The target is an L,D-TPase catalytic domain-containing protein.

Target sequence: MPQRRIVIHPSRRLLELYEGNQRIRHYPIAVGKSLTPTPPGSYSIATKTMYPGGVFGSRWMGLSIPHYGIHGTNNPSSIGQAVSKGCIRMHNHHVEELFLLVEIGISVTIL

Starting nanobody (VHH), numbered sequentially along the chain: EVQLVESGGGVVQPGGSLRLSCVASRILTSLDIMAWYRQTPGNQRDWLATILPGDRTDYADSVKGRFTVSRDNAKNTVYLQMNSLRPEDTALYYCRDINRNYWGQGTLVTVSS

Backbone model:
Amino acid sequence: MPQRRIVIHPSRRLLELYEGNQRIRHYPIAVGKSLTPTPPGSYSIATKTMYPGGVFGSRWMGLSIPHYGIHGTNNPSSIGQAVSKGCIRMHNHHVEELFLLVEIGISVTIL
Amino acid sequence: EVQLVESGGGVVQPGGSLRLSCVASRILTSLDIMAWYRQTPGNQRDWLATILPGDRTDYADSVKGRFTVSRDNAKNTVYLQMNSLRPEDTALYYCRDINRNYWGQGTLVTVSS
């Protein structure tokens, strides 16, 4: 059965959610600055945390690479920009939807 | 698995200070994300402060300027320095490992006027 997987395009500030070959969702994101880029590679969702607070907004989803994650924000004006120290930021309502759609272990590719 | 043990709570007068400690059962590094919350009866836990990679800090508006989060990784410990305490700061205080979503058991702070 096709599993869900996330594809992140840092240069496009875009996160896509696939089921099999079909894109079922896409979201604008903030990404890492040029000096602290979001590291390209193949990862998975390793942890899921509701209501982490502060700069992480409403959700945290940790990647299998330590110290990197996909999370919400308390600064929505940053979405669409390369401003983080490498984490992927989303609007809170977007990350809340994504959090419900993915499970620990799903693939995350950062291009 | 991580065990987190808070201590340092107690009874203090308004305007007083307390320092809370949170000792982790694993080695903490400067890359770990640790946070403090508090809870009053009948309410959800409120986020207070986070210590981020590189020891950057983030605070809720209600405690900014009065509370300081820090850590000593040689001791596997995160601290919350609480100054200018008010009766509304009375709560059970928890630390949390954000990366792994583990909570401590809490330590009680009572600010009695």
């Amino acid at each position: 059965m096709p599993q869900r997987r996330i594809v992140i395009h840092p240069s496009r500030r875009l996160l896509e959610l696939y089921e099999g070959n079909q894109r079922i969702r896409h979201y604008p994101i903030a990404v890492g600055k040029s000096l602290t880029p979001t590291p390209p590679g193949s990862y998975s969702i390793a942890t899921k945390t509701m209501y982490p607070g502060g700069v992480f907004g409403s959700r945290w989803m940790g990647l299998s690479i330590p110290h990197y994650g996909i999370h919400g924000t308390n600064n929505p004006s940053s979405i669409g920009q390369a401003v983080s120290k490498g984490c992927i930021r989303m609007h809170n309502h977007h990350v809340e939807e994504l959090f419900l759609l993915v499970e620990i272990g799903i693939s995350v590719t950062i291009l | 698995e991580v065990q987190l043990v808070e201590s340092g709570g107690g009874v203090v007068q308004p305007g007083g200070s307390l320092r809370l400690s949170c000792v982790a059962s694993r080695i903490l590094t400067s890359l770990d994300i640790m946070a403090w919350y508090r809870q009053t009866p009948g309410n959800q836990r409120d986020w207070l402060a986070t210590i981020l990679p590189g020891d950057r800090t983030d605070y809720a508006d209600s405690v900014k300027g009065r509370f300081t989060v820090s850590r000593d990784n040689a001791k596997n410990t995160v601290y919350l320095q609480m100054n200018s305490l008010r009766p509304e700061d009375t709560a059970l205080y928890y630390c949390r490992d954000i990366n792994r979503n583990y909570w401590g058991q809490g330590t009680l702070v009572t600010v009695s006027s």

All structures and binding effects described here are computed predictions, not experimental measurements.

## Step 1: I98→G

After the mutation I98→G in CDR3, predicted binding is reduced relative to the starting design, which serves as the reference. Binder I98 rests against target P52 and hydrogen-bonds through its backbone to target T49. The glycine variant cannot be placed reliably, plausibly because it loses the nonpolar contact and loosens the loop.

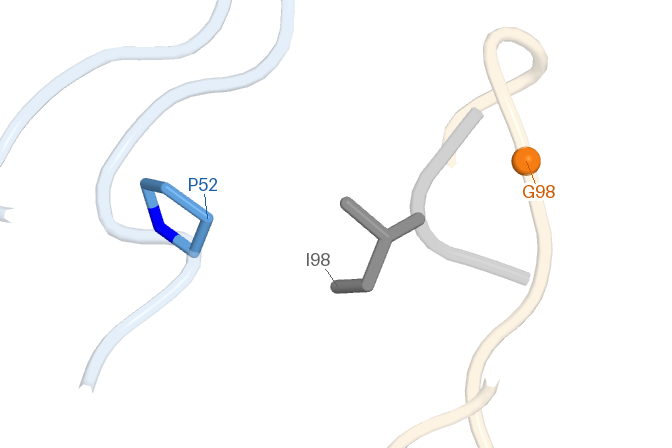
I98→G overlaid on the reference pose near target P52, with the old side chain in gray, the new residue in orange and the target in blue. Here and below, any dashes link polar atoms that lie close in one sampled model; some don't hold up in repeat predictions, and the text doesn't count them.

## Step 2: I98→R

Introduced into this binder, I98→R is a predicted setback for binding. No dependable pose emerges. A long, charged side chain is probably a poor substitute for compact isoleucine against the nonpolar ring of target P52.

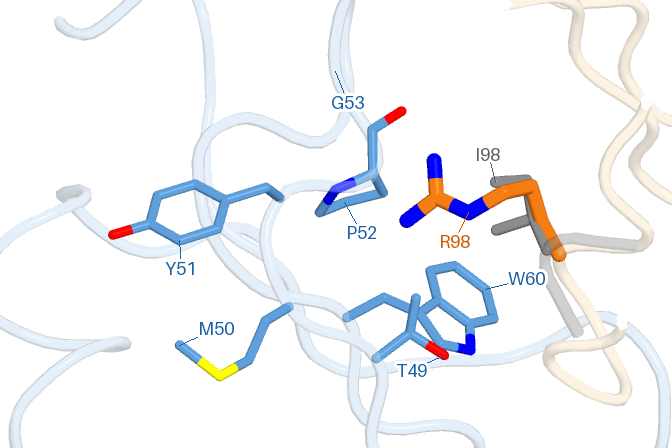
I98→R overlaid on the reference pose, with target T49 to G53 and W60.

## Step 3: L52→I

The model indicates that L52→I, in CDR2, weakens the interface. Binder L52 lies against target F56, whereas the variant's position on the target is uncertain. Isoleucine is equally large and hydrophobic but branches closer to the backbone, so shape appears to matter here.

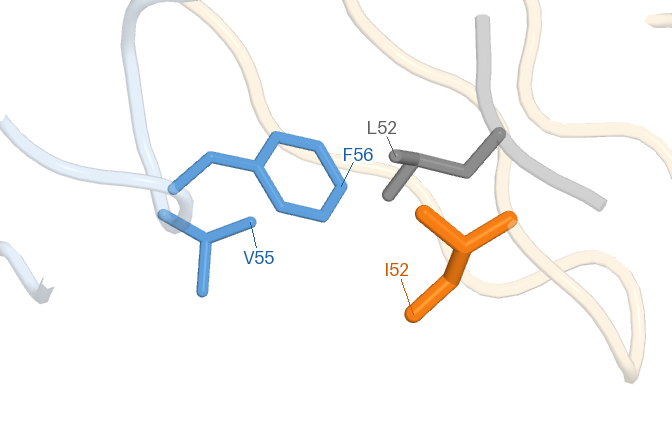
L52→I beside target V55 and F56.

## Step 4: R96→P

With R96→P in CDR3, the modelled association with the target deteriorates. Binder R96 hydrogen-bonds to the backbone of target M50 and Y51. Proline has no donor to offer those residues, which may be why no clear binding arrangement is found.

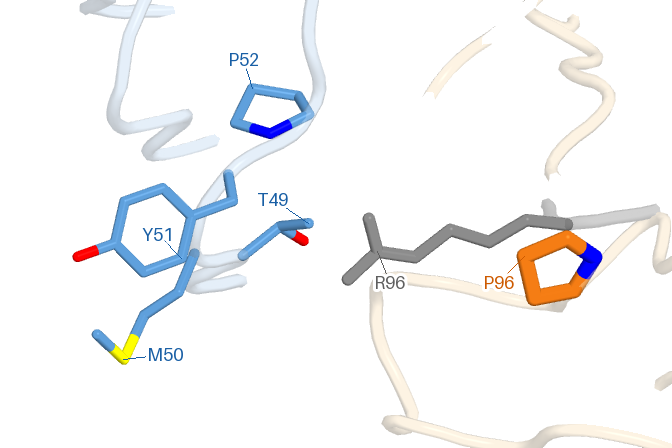
R96→P overlaid on the reference pose, with target T49 to P52.

## Step 5: D58→L

Judged against the reference, the D58→L variant is predicted to hold the target more loosely. Binder D58, in CDR2, hydrogen-bonds to the backbone of target V55. A leucine side chain cannot make that bond, a likely reason the variant's placement is unresolved.

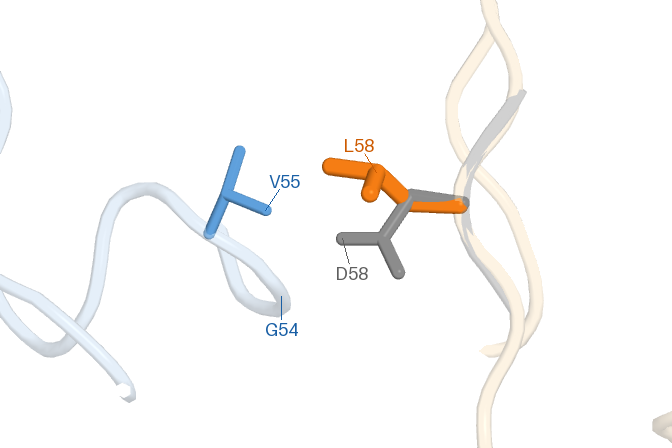
D58→L overlaid on the reference pose, with target G54 and V55.

## Step 6: I98→N

After I98→N, computed binding is reduced, and the pose is again uncertain. Asparagine is not far from isoleucine in size, but its polar amide presumably suits target P52 less well than a hydrocarbon does.

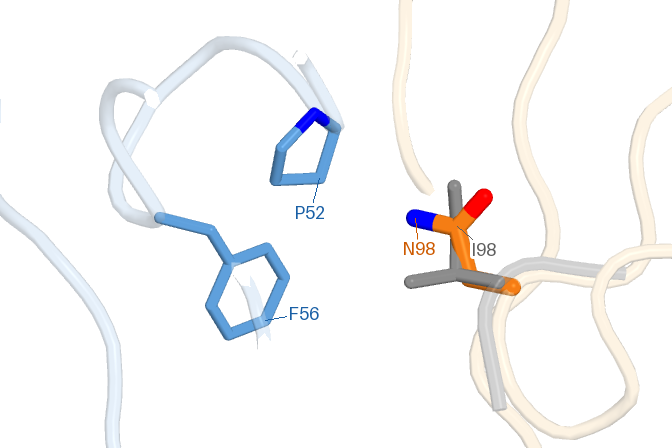
I98→N overlaid on the reference pose, with target P52 and F56.

## Step 7: N101→D

Introduced into CDR3, N101→D is a predicted improvement for binding. Binder residue 101 touches target T49 both before and after. The difference appears at binder N99, which adds hydrogen bonds to target T47 and W60. The carboxylate may settle the loop in a conformation that favors these bonds, or complement nearby target K48, although no salt bridge is seen. This variant becomes the reference.

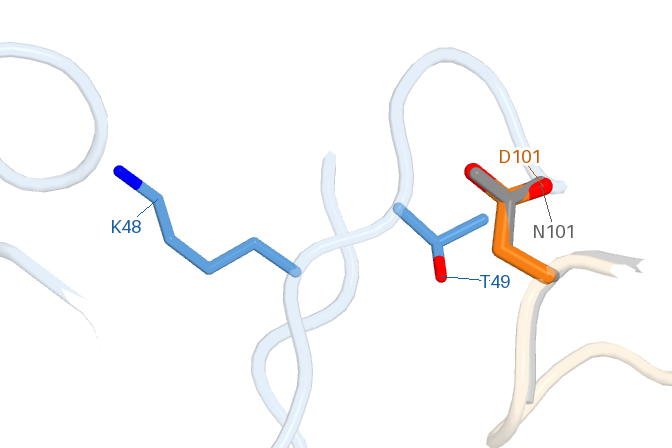
N101→D beside target K48 and T49.

## Step 8: N99→K

According to the model, N99→K in CDR3 weakens the interface. Lysine preserves the backbone hydrogen bond to target T47 and leans on target W60, but gives up asparagine's other hydrogen bonds to both. The short amide, able to donate and accept, seems the better match. The reference keeps N99.

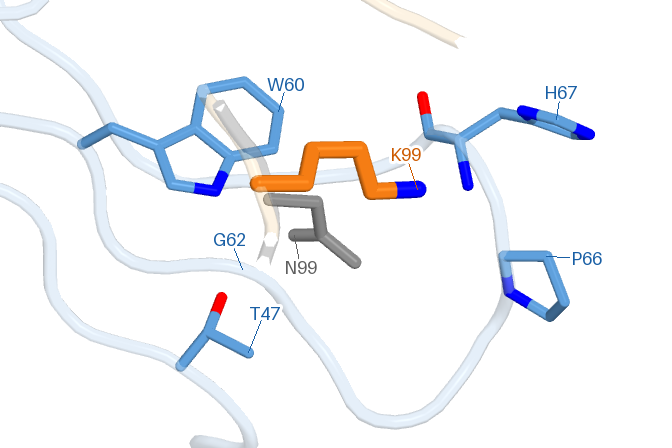
N99→K with target T47, W60, G62, P66 and H67.

## Step 9: D32→W

With D32→W in CDR1, the predicted association improves greatly. Binder D32 has no persistent contact with the target, whereas tryptophan nestles against target W60, H67 and Y68. Its broad indole ring likely covers an aromatic patch that the small, charged aspartate leaves unused. Binder L31 stops packing against target H67, evidently an affordable loss. The new reference carries W32 and D101.

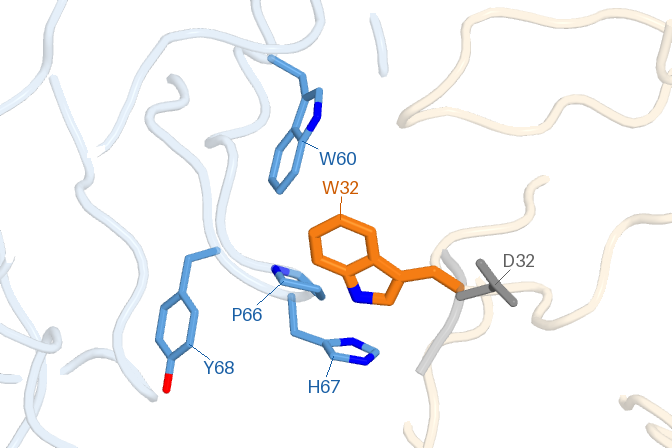
D32→W with target W60, P66, H67 and Y68.

## Step 10: R96→H

Compared with the reference, the R96→H variant has a much looser predicted hold, and no trustworthy pose. Histidine can donate hydrogen bonds, but it is probably too short to reach the backbone of target M50 and Y51 as arginine does.

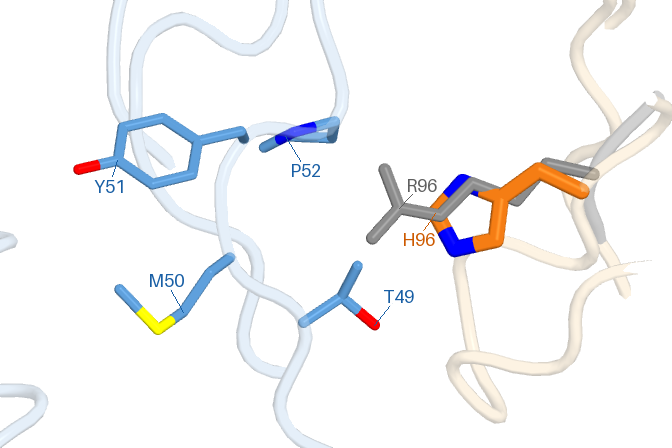
R96→H beside target T49 to P52.

## Step 11: R96→I

After R96→I, predicted binding falls sharply. The model cannot settle on a placement for the binder. Isoleucine offers no polar group to the backbone of target M50 and Y51, and hydrophobic bulk is apparently no substitute.

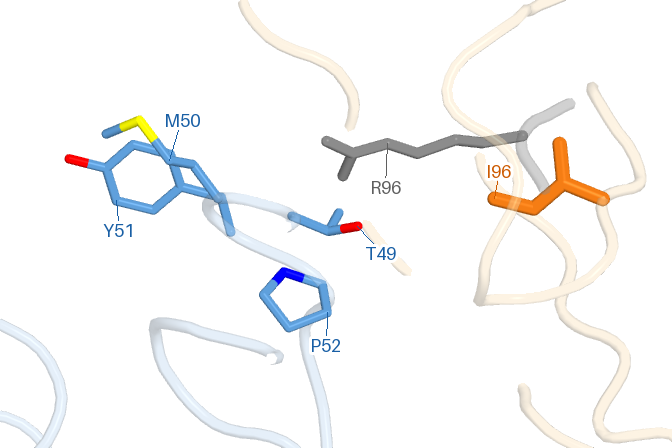
R96→I beside target T49 to P52.

## Step 12: I33→L

Introduced into CDR1, I33→L is a computed improvement for binding. Both side chains sit against target F56 and W60, so the contacts alone do not explain the gain. Leucine branches farther from the backbone and may fit these rings more closely. L33 joins W32 and D101 in the reference.

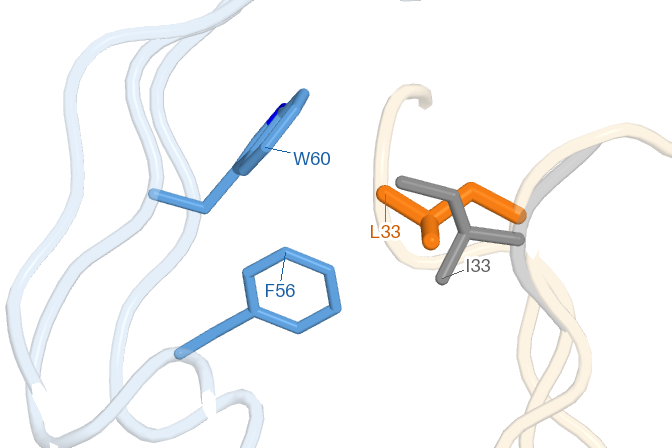
I33→L beside target F56 and W60.

## Step 13: I98→P

The model indicates that I98→P severely weakens the interface. In the current reference, binder I98 touches target W60 as well as P52, and retains its backbone bond to target T49. The variant has no well-defined pose. Although nonpolar, proline constrains the backbone and lacks an amide hydrogen, either of which could disturb the pairing with the target strand.

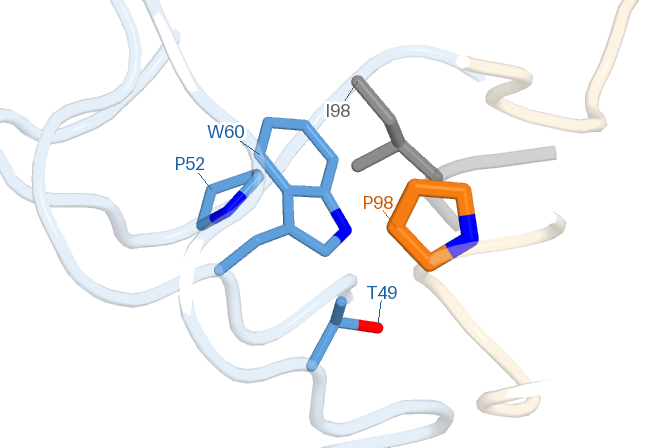
I98→P with target T49, P52 and W60.

## Step 14: R96→N

With R96→N, the modelled association deteriorates markedly. The hydrogen bonds to target M50 and Y51 disappear, and asparagine finds no lasting contact of its own. Binder P53 also loses its contact with target H67 in the reference. As with histidine, polarity without arginine's reach and charge seems insufficient.

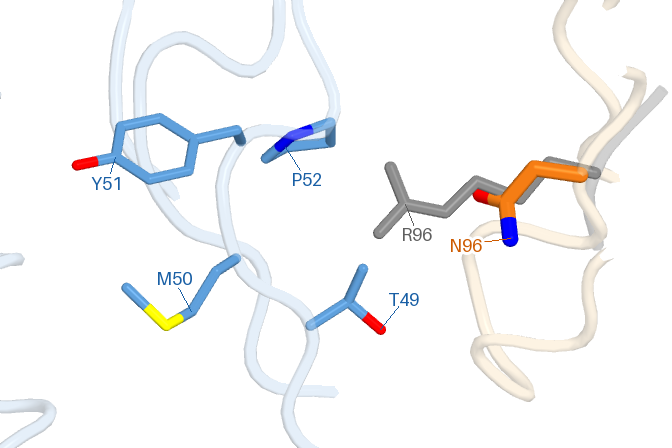
R96→N beside target T49 to P52.

## Step 15: L33→V

Judged against the reference, the L33→V variant is expected to hold the target far more loosely. Its binding arrangement is uncertain. Valine is a carbon smaller than leucine or isoleucine and may fail to fill the space against target F56 and W60.

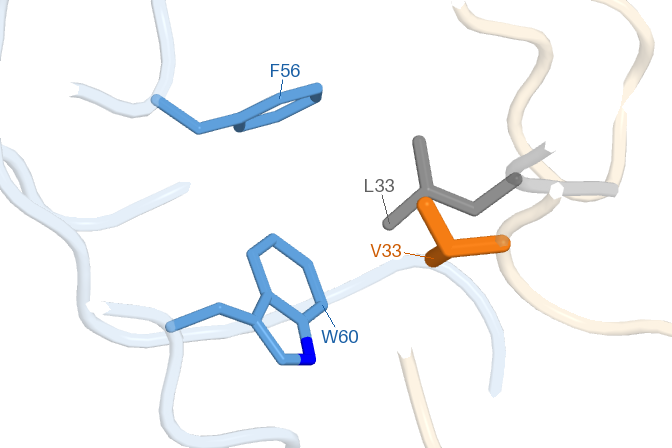
L33→V beside target F56 and W60.

## Step 16: R96→I

After R96→I, now in the reference containing L33, predicted binding is again greatly reduced. Isoleucine makes no sustained target contact, and binder P53 loses target H67. Binder Y37 gains a hydrogen bond to the backbone of target Y51, and binder N99 packs against target W60, but these additions apparently cannot make up for arginine's bonds.

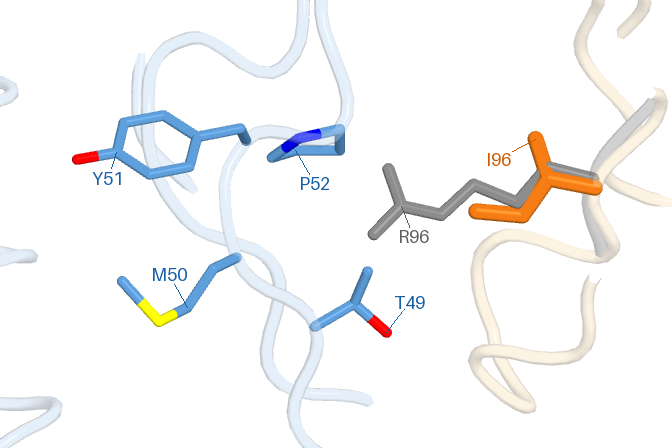
R96→I in the L33 background, beside target T49 to P52.

## Step 17: D58→I

Introduced into this binder, D58→I is a major predicted setback. Aspartate in the reference both touches target V55 and hydrogen-bonds to its backbone, while isoleucine keeps only the packing. Together with the leucine result, this suggests that the polar bond is what matters at this position.

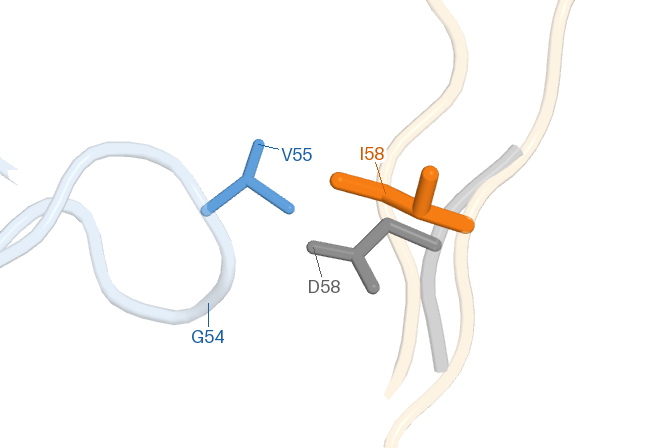
D58→I beside target G54 and V55.

## Step 18: I98→V

According to the model, I98→V leaves the strength of the interface about the same. Valine retains the backbone bond to target T49 and the contact with target P52. It no longer reaches target W60, while binder W32 gains a contact with target P66. Unlike the other replacements here, valine shares isoleucine's branched, nonpolar character, which may explain the tolerance. The reference keeps I98.

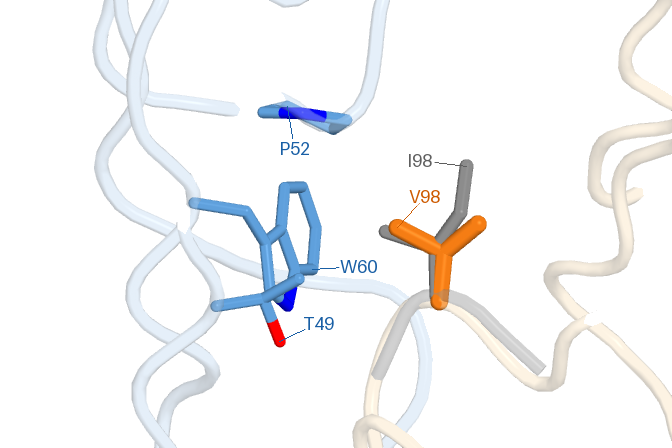
I98→V with target T49, P52 and W60.

## The resulting design

The best design is the reference from step 12, carrying D32→W, I33→L and N101→D. It is predicted to bind far better than the starting nanobody, and its interface is modelled with confidence.

Final sequence: EVQLVESGGGVVQPGGSLRLSCVASRILTSLWLMAWYRQTPGNQRDWLATILPGDRTDYADSVKGRFTVSRDNAKNTVYLQMNSLRPEDTALYYCRDINRDYWGQGTLVTVSS

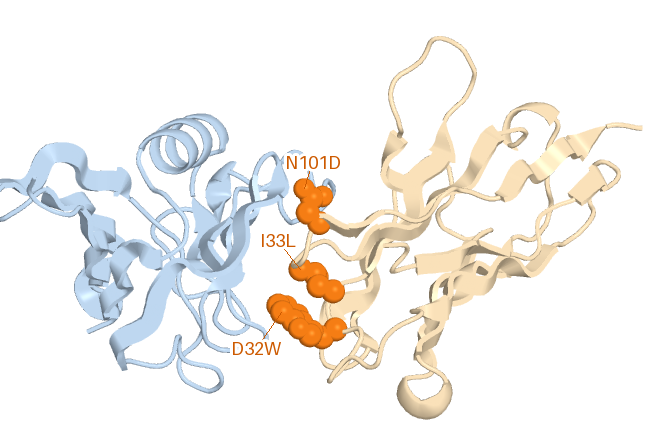
The final complex, with the target in pale blue, the binder in pale orange and the side chains that differ from the start as orange spheres.

The predictions favor a binder that covers the target's aromatic residues with well-fitted hydrophobic side chains. Tryptophan at binder position 32, against target W60 and H67, gives the largest gain. Leucine is preferred at binder position 33, against target F56 and W60, and at 52, against target F56. Binder position 98 favors isoleucine or valine against target P52.

Along target residues 47 to 55, the predictions also favor specific polar partners: binder R96 for the backbone of M50 and Y51, binder D58 for the backbone of V55, and binder N99 for T47 and nearby W60, apparently helped by binder D101. Binder framework residues Y37 and W47 also engage target P52 to G54, but their importance is untested.

The changes disfavored in the model are replacing binder R96, making position 58 hydrophobic, putting lysine at 99, shrinking 33 to valine, using isoleucine at 52, and placing glycine, proline or a polar or charged residue at 98.